The target is a DUF1828 domain-containing protein from Clostridium, and the stretch used here may be only one domain of it. "DUF" marks a domain of unknown function. The binder is a nanobody, a single antibody domain that usually grips its target with three loops, CDR1, CDR2 and CDR3.

Target sequence: MEIKFNGQNCNIIFSKYENGNTEFKIYDENGKAILSPTVDIGYKMNKEYVTLKNRDMTDSLGKELQEAGVLLKKMDSVTLEHSGALSIYILTDKARENL
Starting binder sequence: EVQLVESGGGLVQPGGSLRLSCAASGYTSSIFATGWYRQAPGKGREFVAAILSGGLTFYADSVKGRFTISRDNSKNTVYLQMNSLRAEDTAVYYCAARTDVETLSLYWGQGTQVTVSS

Predicted structure:
């Protein structure tokens, strides 16, 4: 799936964790890995859900991926004790075509 | 350290209801997710339902529409309301709490027996 990310043309590639939960990674146009934003919370979720580990409490990554057409809606947020958060999103219909 | 104690199991007729409780103690502020698993005799442990600290819930397909997970934060207790019970719901039900996304380790309760039988 091609997207604009940080003003660059990037590719997002979907895969699965061992339990079947959805994973994705972001690569630049040369195929170099830029970011692995998803985490697995250890509970089986529907394939349209993804969990992001935010680097800070602002959830700027999730908002940028919404603008890029990857994420549709934030469904939940969990504050981690040592700073940062987990954000649970539902994927857009376009992103789901890649599952 | 987190300790979990399940209660509310018992014998019930098909079509009946039970409510299970999972009371957490210890370092409960570290819990970000609590869930229920079940294990029938001779089978592996099966996911049933989970609730995140922010309130989002997830269910196994086999229990969707019949079971409801909920939480009372004032009591550090997670509930599993089980309606329209069937013989295949017979199992030991275990509560599990998660505090670390990277190790995928769970804290487990000792389990509570649910038996659905006429």
């Amino acid at each position: 799936m091609e997207i604009k990310f940080n003003g660059q043309n990037c590719n997002i590639i979907f895969s699965k964790y061992e339990n079947g939960n959805t994973e994705f990674k972001i690569y630049d146009e040369n195929g170099k890995a830029i970011l692995s934003p998803t985490v697995d919370i250890g509970y089986k979720m529907n394939k349209e859900y993804v969990t992001l580990k935010n680097r800070d409490m602002t959830d700027s990554l999730g908002k940028e991926l919404q603008e890029a057409g990857v994420l549709l809606k934030k469904m939940d947020s969990v504050t981690l004790e040592h700073s940062g958060a987990l954000s649970i999103y539902i994927l857009t219909d376009k992103a789901r075509e890649n599952l | 350290e987190v300790q979990l104690v399940e209660s509310g199991g018992g014998l019930v007729q098909p079509g009946g209801s039970l409510r299970l409780s999972c009371a957490a103690s210890g370092y409960t502020s570290s819990i970000f997710a609590t869930g229920w698993y079940r294990q029938a005799p001779g089978k592996g442990r099966e996911f049933v339902a989970a609730i995140l600290s922010g309130g989002l819930t997830f269910y196994a397909d086999s229990v969707k529409g019949r079971f409801t997970i909920s939480r009372d934060n004032s009591k550090n207790t997670v509930y599993l309301q089980m309606n329209s019970l069937r013989a295949e719901d017979t199992a030991v039900y275990y509560c599990a709490a998660r505090t670390d996304v990277e190790t995928l380790s769970l804290y487990w309760g000792q389990g509570t027996q649910v038996t659905v039988s006429s």

Residues are numbered sequentially along each chain as shown. The site on the target combines two surfaces. One is made of strands, with greasy residues (M75, V78, L80, L86, I88) set among polar or charged ones (K53, D76, T79) and an aromatic one (Y49). The other is loop: the run from V39 to N46, with Y43 and K44 in it, plus the acidic E81.

Both the structures and the effects of each mutation come from computation, by scoring modelled interfaces; no experiment has tested them. Each round changes the parent sequence, meaning the best design so far. The first parent is the starting binder, for which the modelling gives no trustworthy placement on the target.

## Round 1: G35I

I am working through a panel of designs and would appreciate your view: does G35I, at the end of CDR1, make the binder stick better to the target?

Prediction: No, it makes binding worse, and the parent sequence stays as it is. Neither G35 nor I35 comes with a reliable modelled pose, so the contacts cannot say why. Isoleucine is much bulkier than glycine, which may matter here, but that is only an inference.

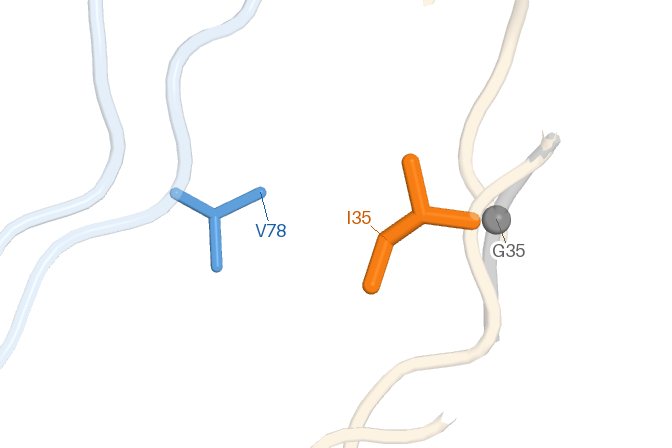
Close-up of G35I with the old binder laid onto the new pose, the old side chain in gray, the new one in orange and target residue V78 in blue. Dashes in these pictures mark polar contacts in a single prediction; only those that persist from model to model count as bonds in the text.

## Round 2: Y27Q

Predict the outcome of Y27Q, at the start of CDR1, on complex formation with the target.

Prediction: Complex formation is left about where it was, so the parent sequence keeps Y27. The parent has no dependable pose to compare with, and in the new model Q27 makes no lasting contact with the target. Glutamine swaps an aromatic ring for a smaller polar group, and nothing in the contacts shows that this helps or hurts.

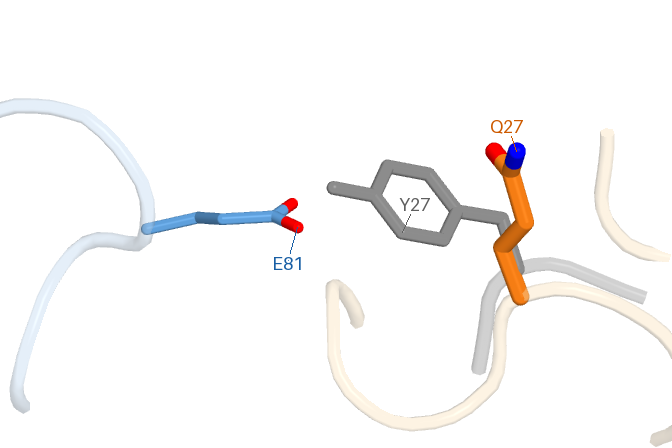
Close-up of Y27Q with target residue E81.

## Round 3: F32G/S53L

Tighter or looser binding after F32G/S53L, which strips the side chain from a CDR1 position and puts a greasy one into CDR2?

Prediction: Looser. The parent sequence is unchanged. No credible pose exists before or after, so the blame cannot be divided between the two mutations. Losing the large aromatic side chain of F32 is one possible cause, but this round does not isolate it.

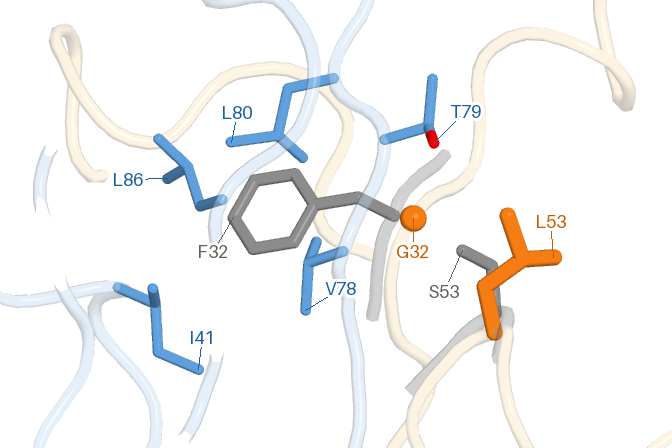
Close-up of F32G/S53L with target residues I41, V78, T79, L80 and L86.

## Round 4: L56F

Identify the impact of L56F, in CDR2, on the binding strength of this binder.

Prediction: Binding strength increases, and F56 is carried forward into the parent sequence. L56 had no confident placement. F56 is modelled against M75, D76 and I88 of the target, and its backbone hydrogen-bonds to D76. A likely reason is that the flat, greasy ring covers M75 and I88 well; the backbone bond does not itself depend on the side chain.

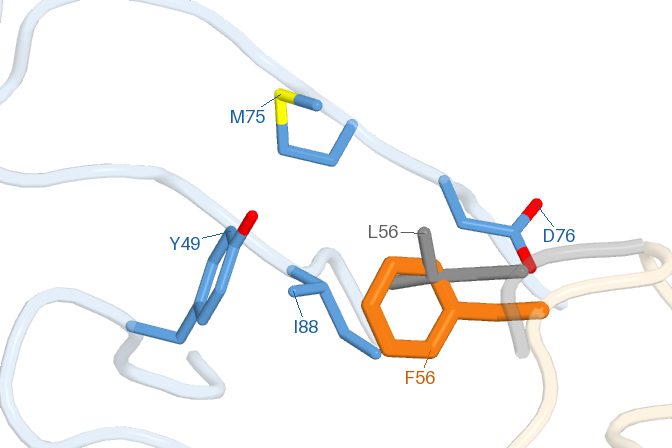
Close-up of L56F with target residues Y49, M75, D76 and I88.

## Round 5: F56L/L104F

Can you tell me, please, whether binding to the target gets worse or better with the F56L/L104F variant, which alters CDR2 and CDR3 together?

Prediction: Worse, most likely, so the parent sequence keeps F56 and L104. In the parent, F56 covers M75, D76 and I88, while L104 touches I41. With both changed, the pose is no longer reliable. F56L alone would simply restore the previous parent, already predicted to be weaker, so losing the ring probably contributes. What L104F adds is unclear.

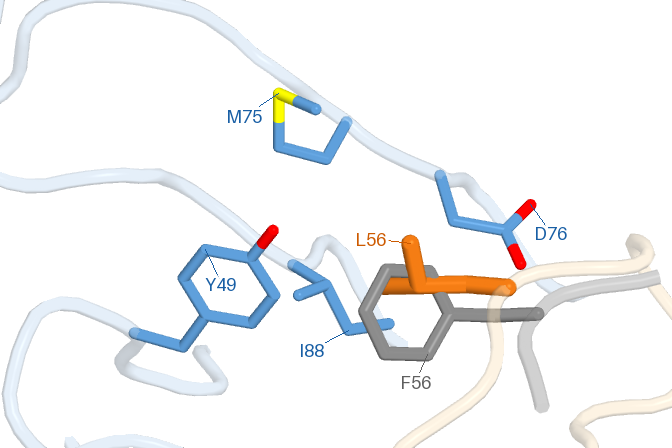
Close-up of F56L with target residues Y49, M75, D76 and I88.

## Round 6: G54N

Next in the panel is G54N, in CDR2: does it make the binder stick better to the target?

Prediction: No, it makes binding much worse, and G54 stays in the parent sequence. G54 lies close to D76, S77 and V78 of the target but makes only slight contact with them. With N54 the model loses its confident pose. The likely problem is size: asparagine brings a side chain to a spot where glycine has none.

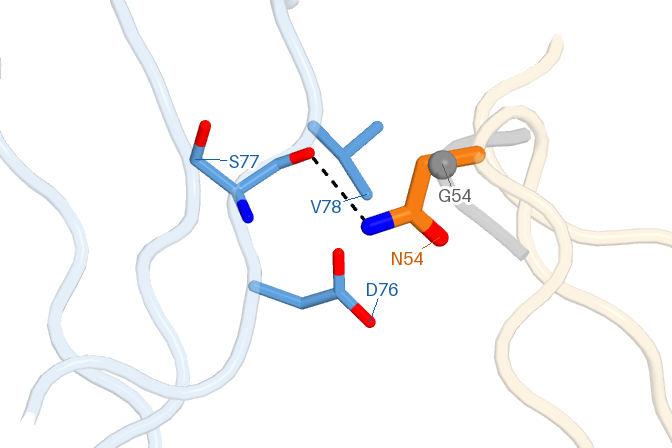
Close-up of G54N with target residues D76, S77 and V78.

## Round 7: F32N

Predict the outcome of F32N, in CDR1, on complex formation with the target.

Prediction: Complex formation is strongly disfavoured, and the parent sequence keeps F32. There the ring rests against L86 of the target; with N32 no trustworthy pose remains. Asparagine is small and polar, a poor match for a leucine, which probably explains much of the loss.

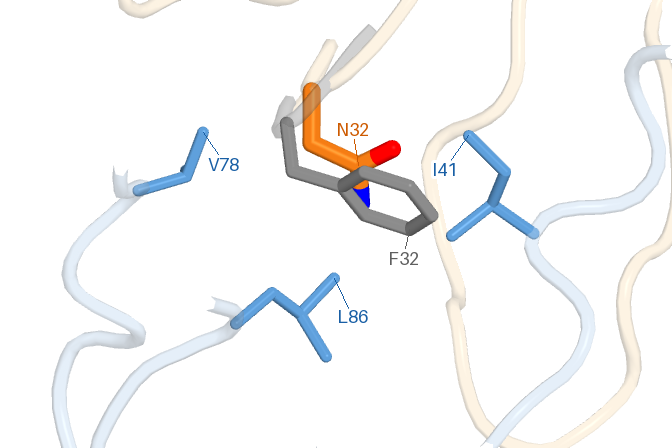
Close-up of F32N with target residues I41, V78 and L86.

## Round 8: A50W

Tighter or looser binding after A50W, which places a very large side chain at the start of CDR2?

Prediction: Neither, really, so A50 remains in the parent sequence. A50 touches Y43. W50 reaches further, to I41, Y43 and M45, and its side chain hydrogen-bonds to the backbone of K44. Elsewhere F47 loses its contact with Y43, and L52 trades I88 for D76. The new contacts may simply be offset by those lost.

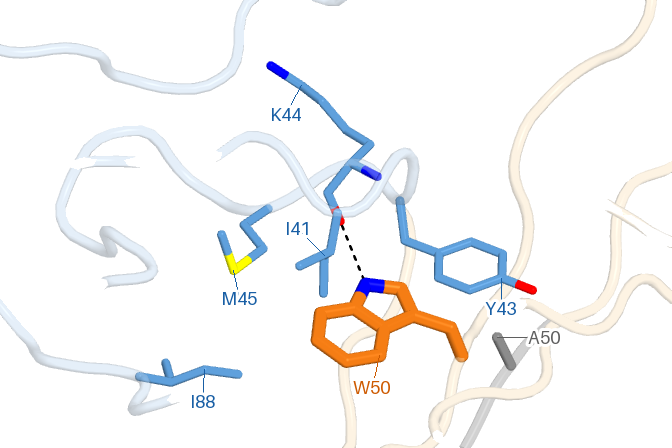
Close-up of A50W with target residues I41, Y43, K44, M45 and I88.

## Round 9: F56L/F58L

Identify the impact of F56L/F58L, two ring-to-leucine swaps in CDR2, on the binding strength of this binder.

Prediction: Binding strength decreases, and both phenylalanines stay. In the parent sequence F56 covers M75, D76 and I88, while F58 covers I41, Y43 and M45. Neither leucine has a confident pose. Reverting F56 is already predicted to cost binding, so it probably accounts for some of this; the share due to F58L cannot be separated.

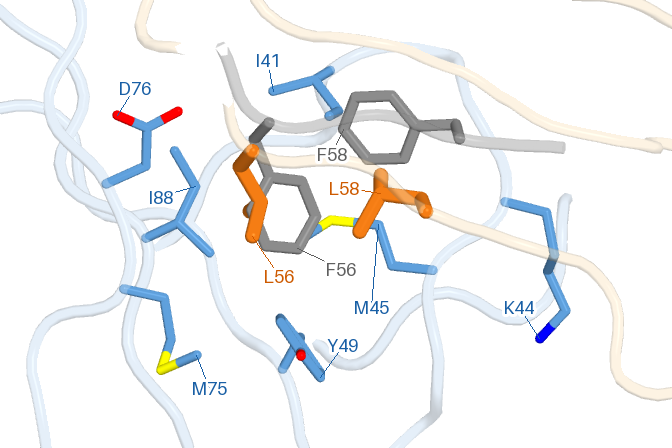
Close-up of F56L/F58L with target residues I41, K44, M45, Y49, M75, D76 and I88.

## Round 10: F32M

Can you tell me, please, whether binding to the target gets worse or better with the F32M variant in CDR1?

Prediction: Much worse, most likely, so F32 stays in the parent sequence. Its ring sits against L86, and the model with M32 has no dependable pose. Methionine is greasy too, so hydrophobic character alone does not seem to be enough; the aromatic ring itself may matter.

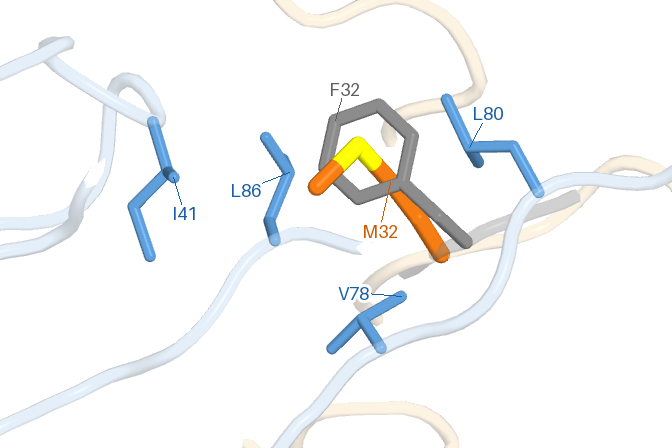
Close-up of F32M with target residues I41, V78, L80 and L86.

## Round 11: G54N/F58L

What of a double mutation in CDR2, G54N/F58L: does it make the binder stick better to the target?

Prediction: No, binding becomes much worse, and the parent sequence is kept. G54 lightly touches D76, S77 and V78, and F58 lies on I41, Y43 and M45. Neither replacement has a credible placement. G54N alone is already predicted to be very harmful, so it could account for the result, and F58L remains unjudged.

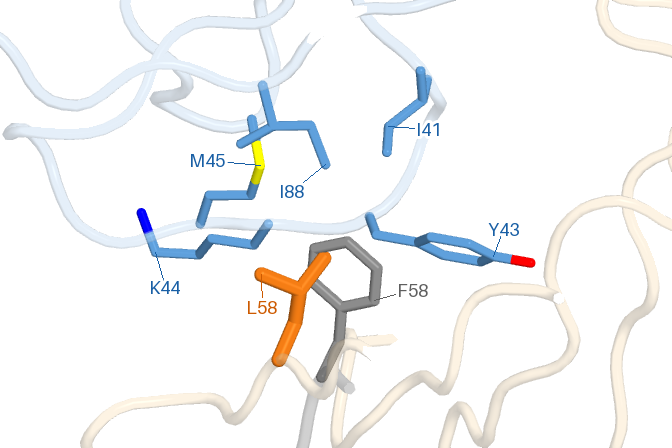
Close-up of F58L with target residues I41, Y43, K44, M45 and I88.

## Round 12: Y27Q/F56R

Predict the outcome of Y27Q/F56R, one mutation in CDR1 and one in CDR2, on complex formation with the target.

Prediction: Complex formation is strongly disfavoured, so the parent sequence holds. Y27 packs against E81 and hydrogen-bonds to it, while F56 covers M75, D76 and I88. Both sets of contacts disappear along with the confident pose. A charged arginine is probably a poor replacement for a ring beside M75 and I88, though the two mutations are not tested apart here.

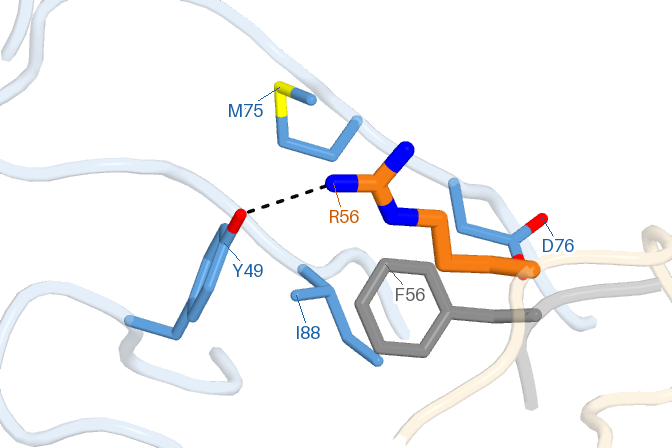
Close-up of F56R with target residues Y49, M75, D76 and I88.

## Round 13: L106Y

Tighter or looser binding after L106Y, in CDR3?

Prediction: Much tighter, and Y106 joins the parent sequence. The direct contacts do not explain it, since neither L106 nor Y106 holds a lasting contact with the target in these models. Around them, L52 gains I41 and F56 gains M45, while L104 gives up I41. These shifts look modest beside so large a predicted gain.

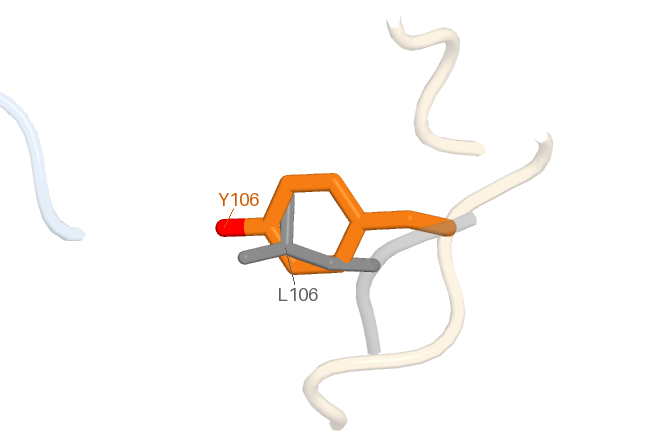
Close-up of L106Y, where no target residue is close enough to be drawn.

## Round 14: Y27G

Identify the impact of Y27G, in CDR1, on the binding strength of this binder.

Prediction: Binding strength decreases, and Y27 stays in the parent sequence. Y27 packs against E81 and hydrogen-bonds to it; G27 keeps no lasting contact with the target. Glycine has no side chain to replace either interaction, which is the likely reason for the loss.

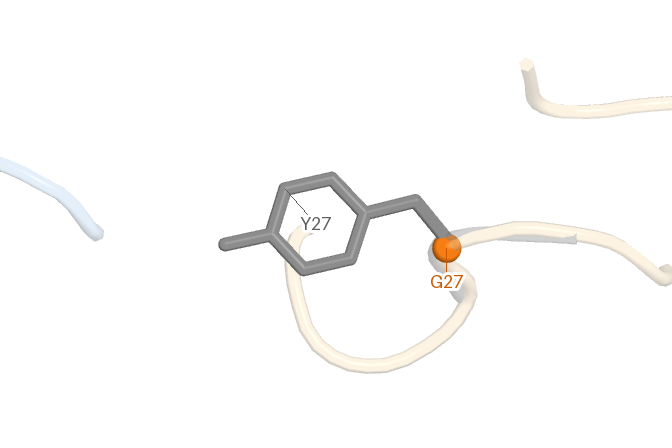
Close-up of Y27G with the old binder laid onto the new pose, where no target residue is close enough to be drawn.

## Round 15: F32L

Can you tell me, please, whether binding to the target gets worse or better with the F32L variant in CDR1?

Prediction: Much worse, most likely, and the parent sequence keeps F32. The ring now covers both L80 and L86, whereas L32 has no reliable pose. Leucine is greasy but not aromatic, so the result again suggests that this spot needs a ring.

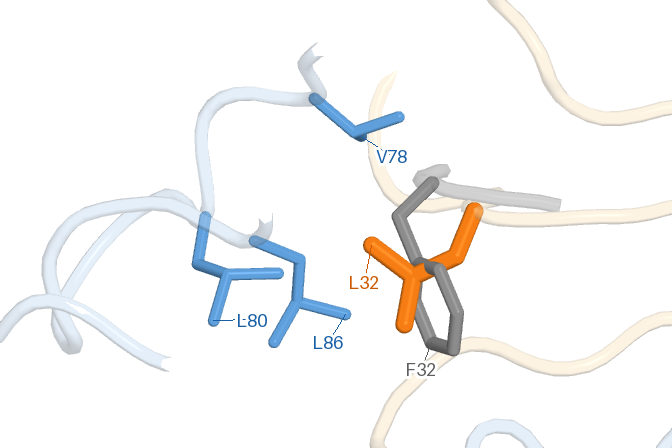
Close-up of F32L with target residues V78, L80 and L86.

## Round 16: S53R/T57A

Another CDR2 pair, S53R/T57A: does it make the binder stick better to the target?

Prediction: Yes, it improves binding, and both mutations enter the parent sequence. S53 only grazes V78. R53 packs against V78, and its side chain hydrogen-bonds to T79, both backbone and side chain. Position 57 has no lasting contact before or after. Elsewhere F32 gains I41, while A33 and Y37 gain Y43; L52 loses I41, F56 loses M45 and R98 loses Y43. The long, polar arginine is a plausible source of the gain, but the pair is not separated.

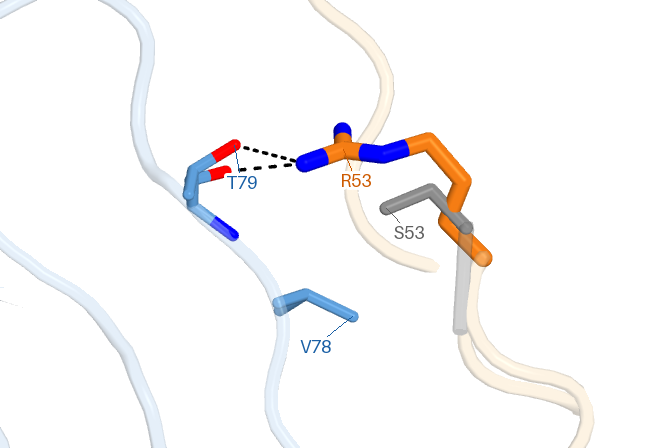
Close-up of S53R with target residues V78 and T79.

## Round 17: Y106L

Predict the outcome of Y106L, in CDR3, on complex formation with the target.

Prediction: Complex formation is strongly disfavoured, so Y106 stays in the parent sequence. Its side chain now hydrogen-bonds to the backbone of G42, and it packs on Y43; L106 only skims Y43. R98 and L104 pick up contacts with G42 and I41, but A33, F47 and F58 lose some with Y43 or K44. Leucine has neither a ring nor a polar group, which probably explains part of the loss.

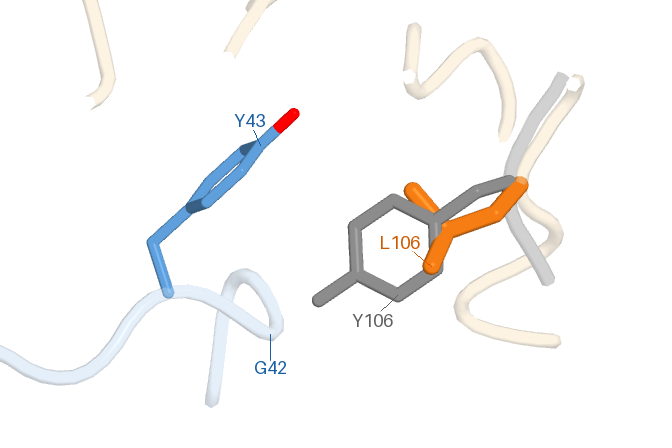
Close-up of Y106L with target residues G42 and Y43.

## Where does the parent sequence end up?

The best design overall is the starting binder with S53R, L56F, T57A and L106Y. It is predicted to be far better than the start, and its modelled pose is confident.

Final binder sequence: EVQLVESGGGLVQPGGSLRLSCAASGYTSSIFATGWYRQAPGKGREFVAAILRGGFAFYADSVKGRFTISRDNSKNTVYLQMNSLRAEDTAVYYCAARTDVETLSYYWGQGTQVTVSS

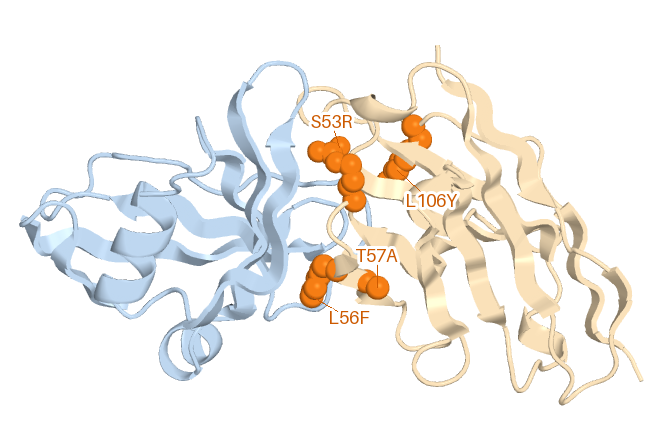
The whole final complex, with the target in pale blue, the binder in pale orange and the side chains that differ from the start as orange spheres.

## What does this target want from a binder?

The predictions favor aromatic side chains at several positions. At 32, phenylalanine covers I41, L80 and L86, and asparagine, methionine and leucine are all predicted to be far worse. At 56, phenylalanine suits the surface around Y49, M75 and I88 better than leucine; arginine fails there, though only alongside Y27Q. At 106, tyrosine beats leucine in both directions tested, reaching G42 and Y43 in the final model. F58 covers I41, Y43, K44 and M45, but was only ever changed together with another residue, so its importance is likely rather than shown.

Polar groups help where the target offers partners. Y27 meets E81, and glycine there is predicted to be worse; glutamine made little difference, but in a parent without a reliable pose. R53 meets V78 and T79, although its benefit arrived with T57A. E102 forms a modelled salt bridge with the target's K53, which no mutation tested.

The things to avoid are a side chain at G54, where asparagine is predicted to be very harmful, and the loss of the ring at position 32. Isoleucine at G35 also looks unfavorable, for reasons the models do not show. Extra bulk is not a benefit in itself: tryptophan at A50 adds contacts without any predicted gain.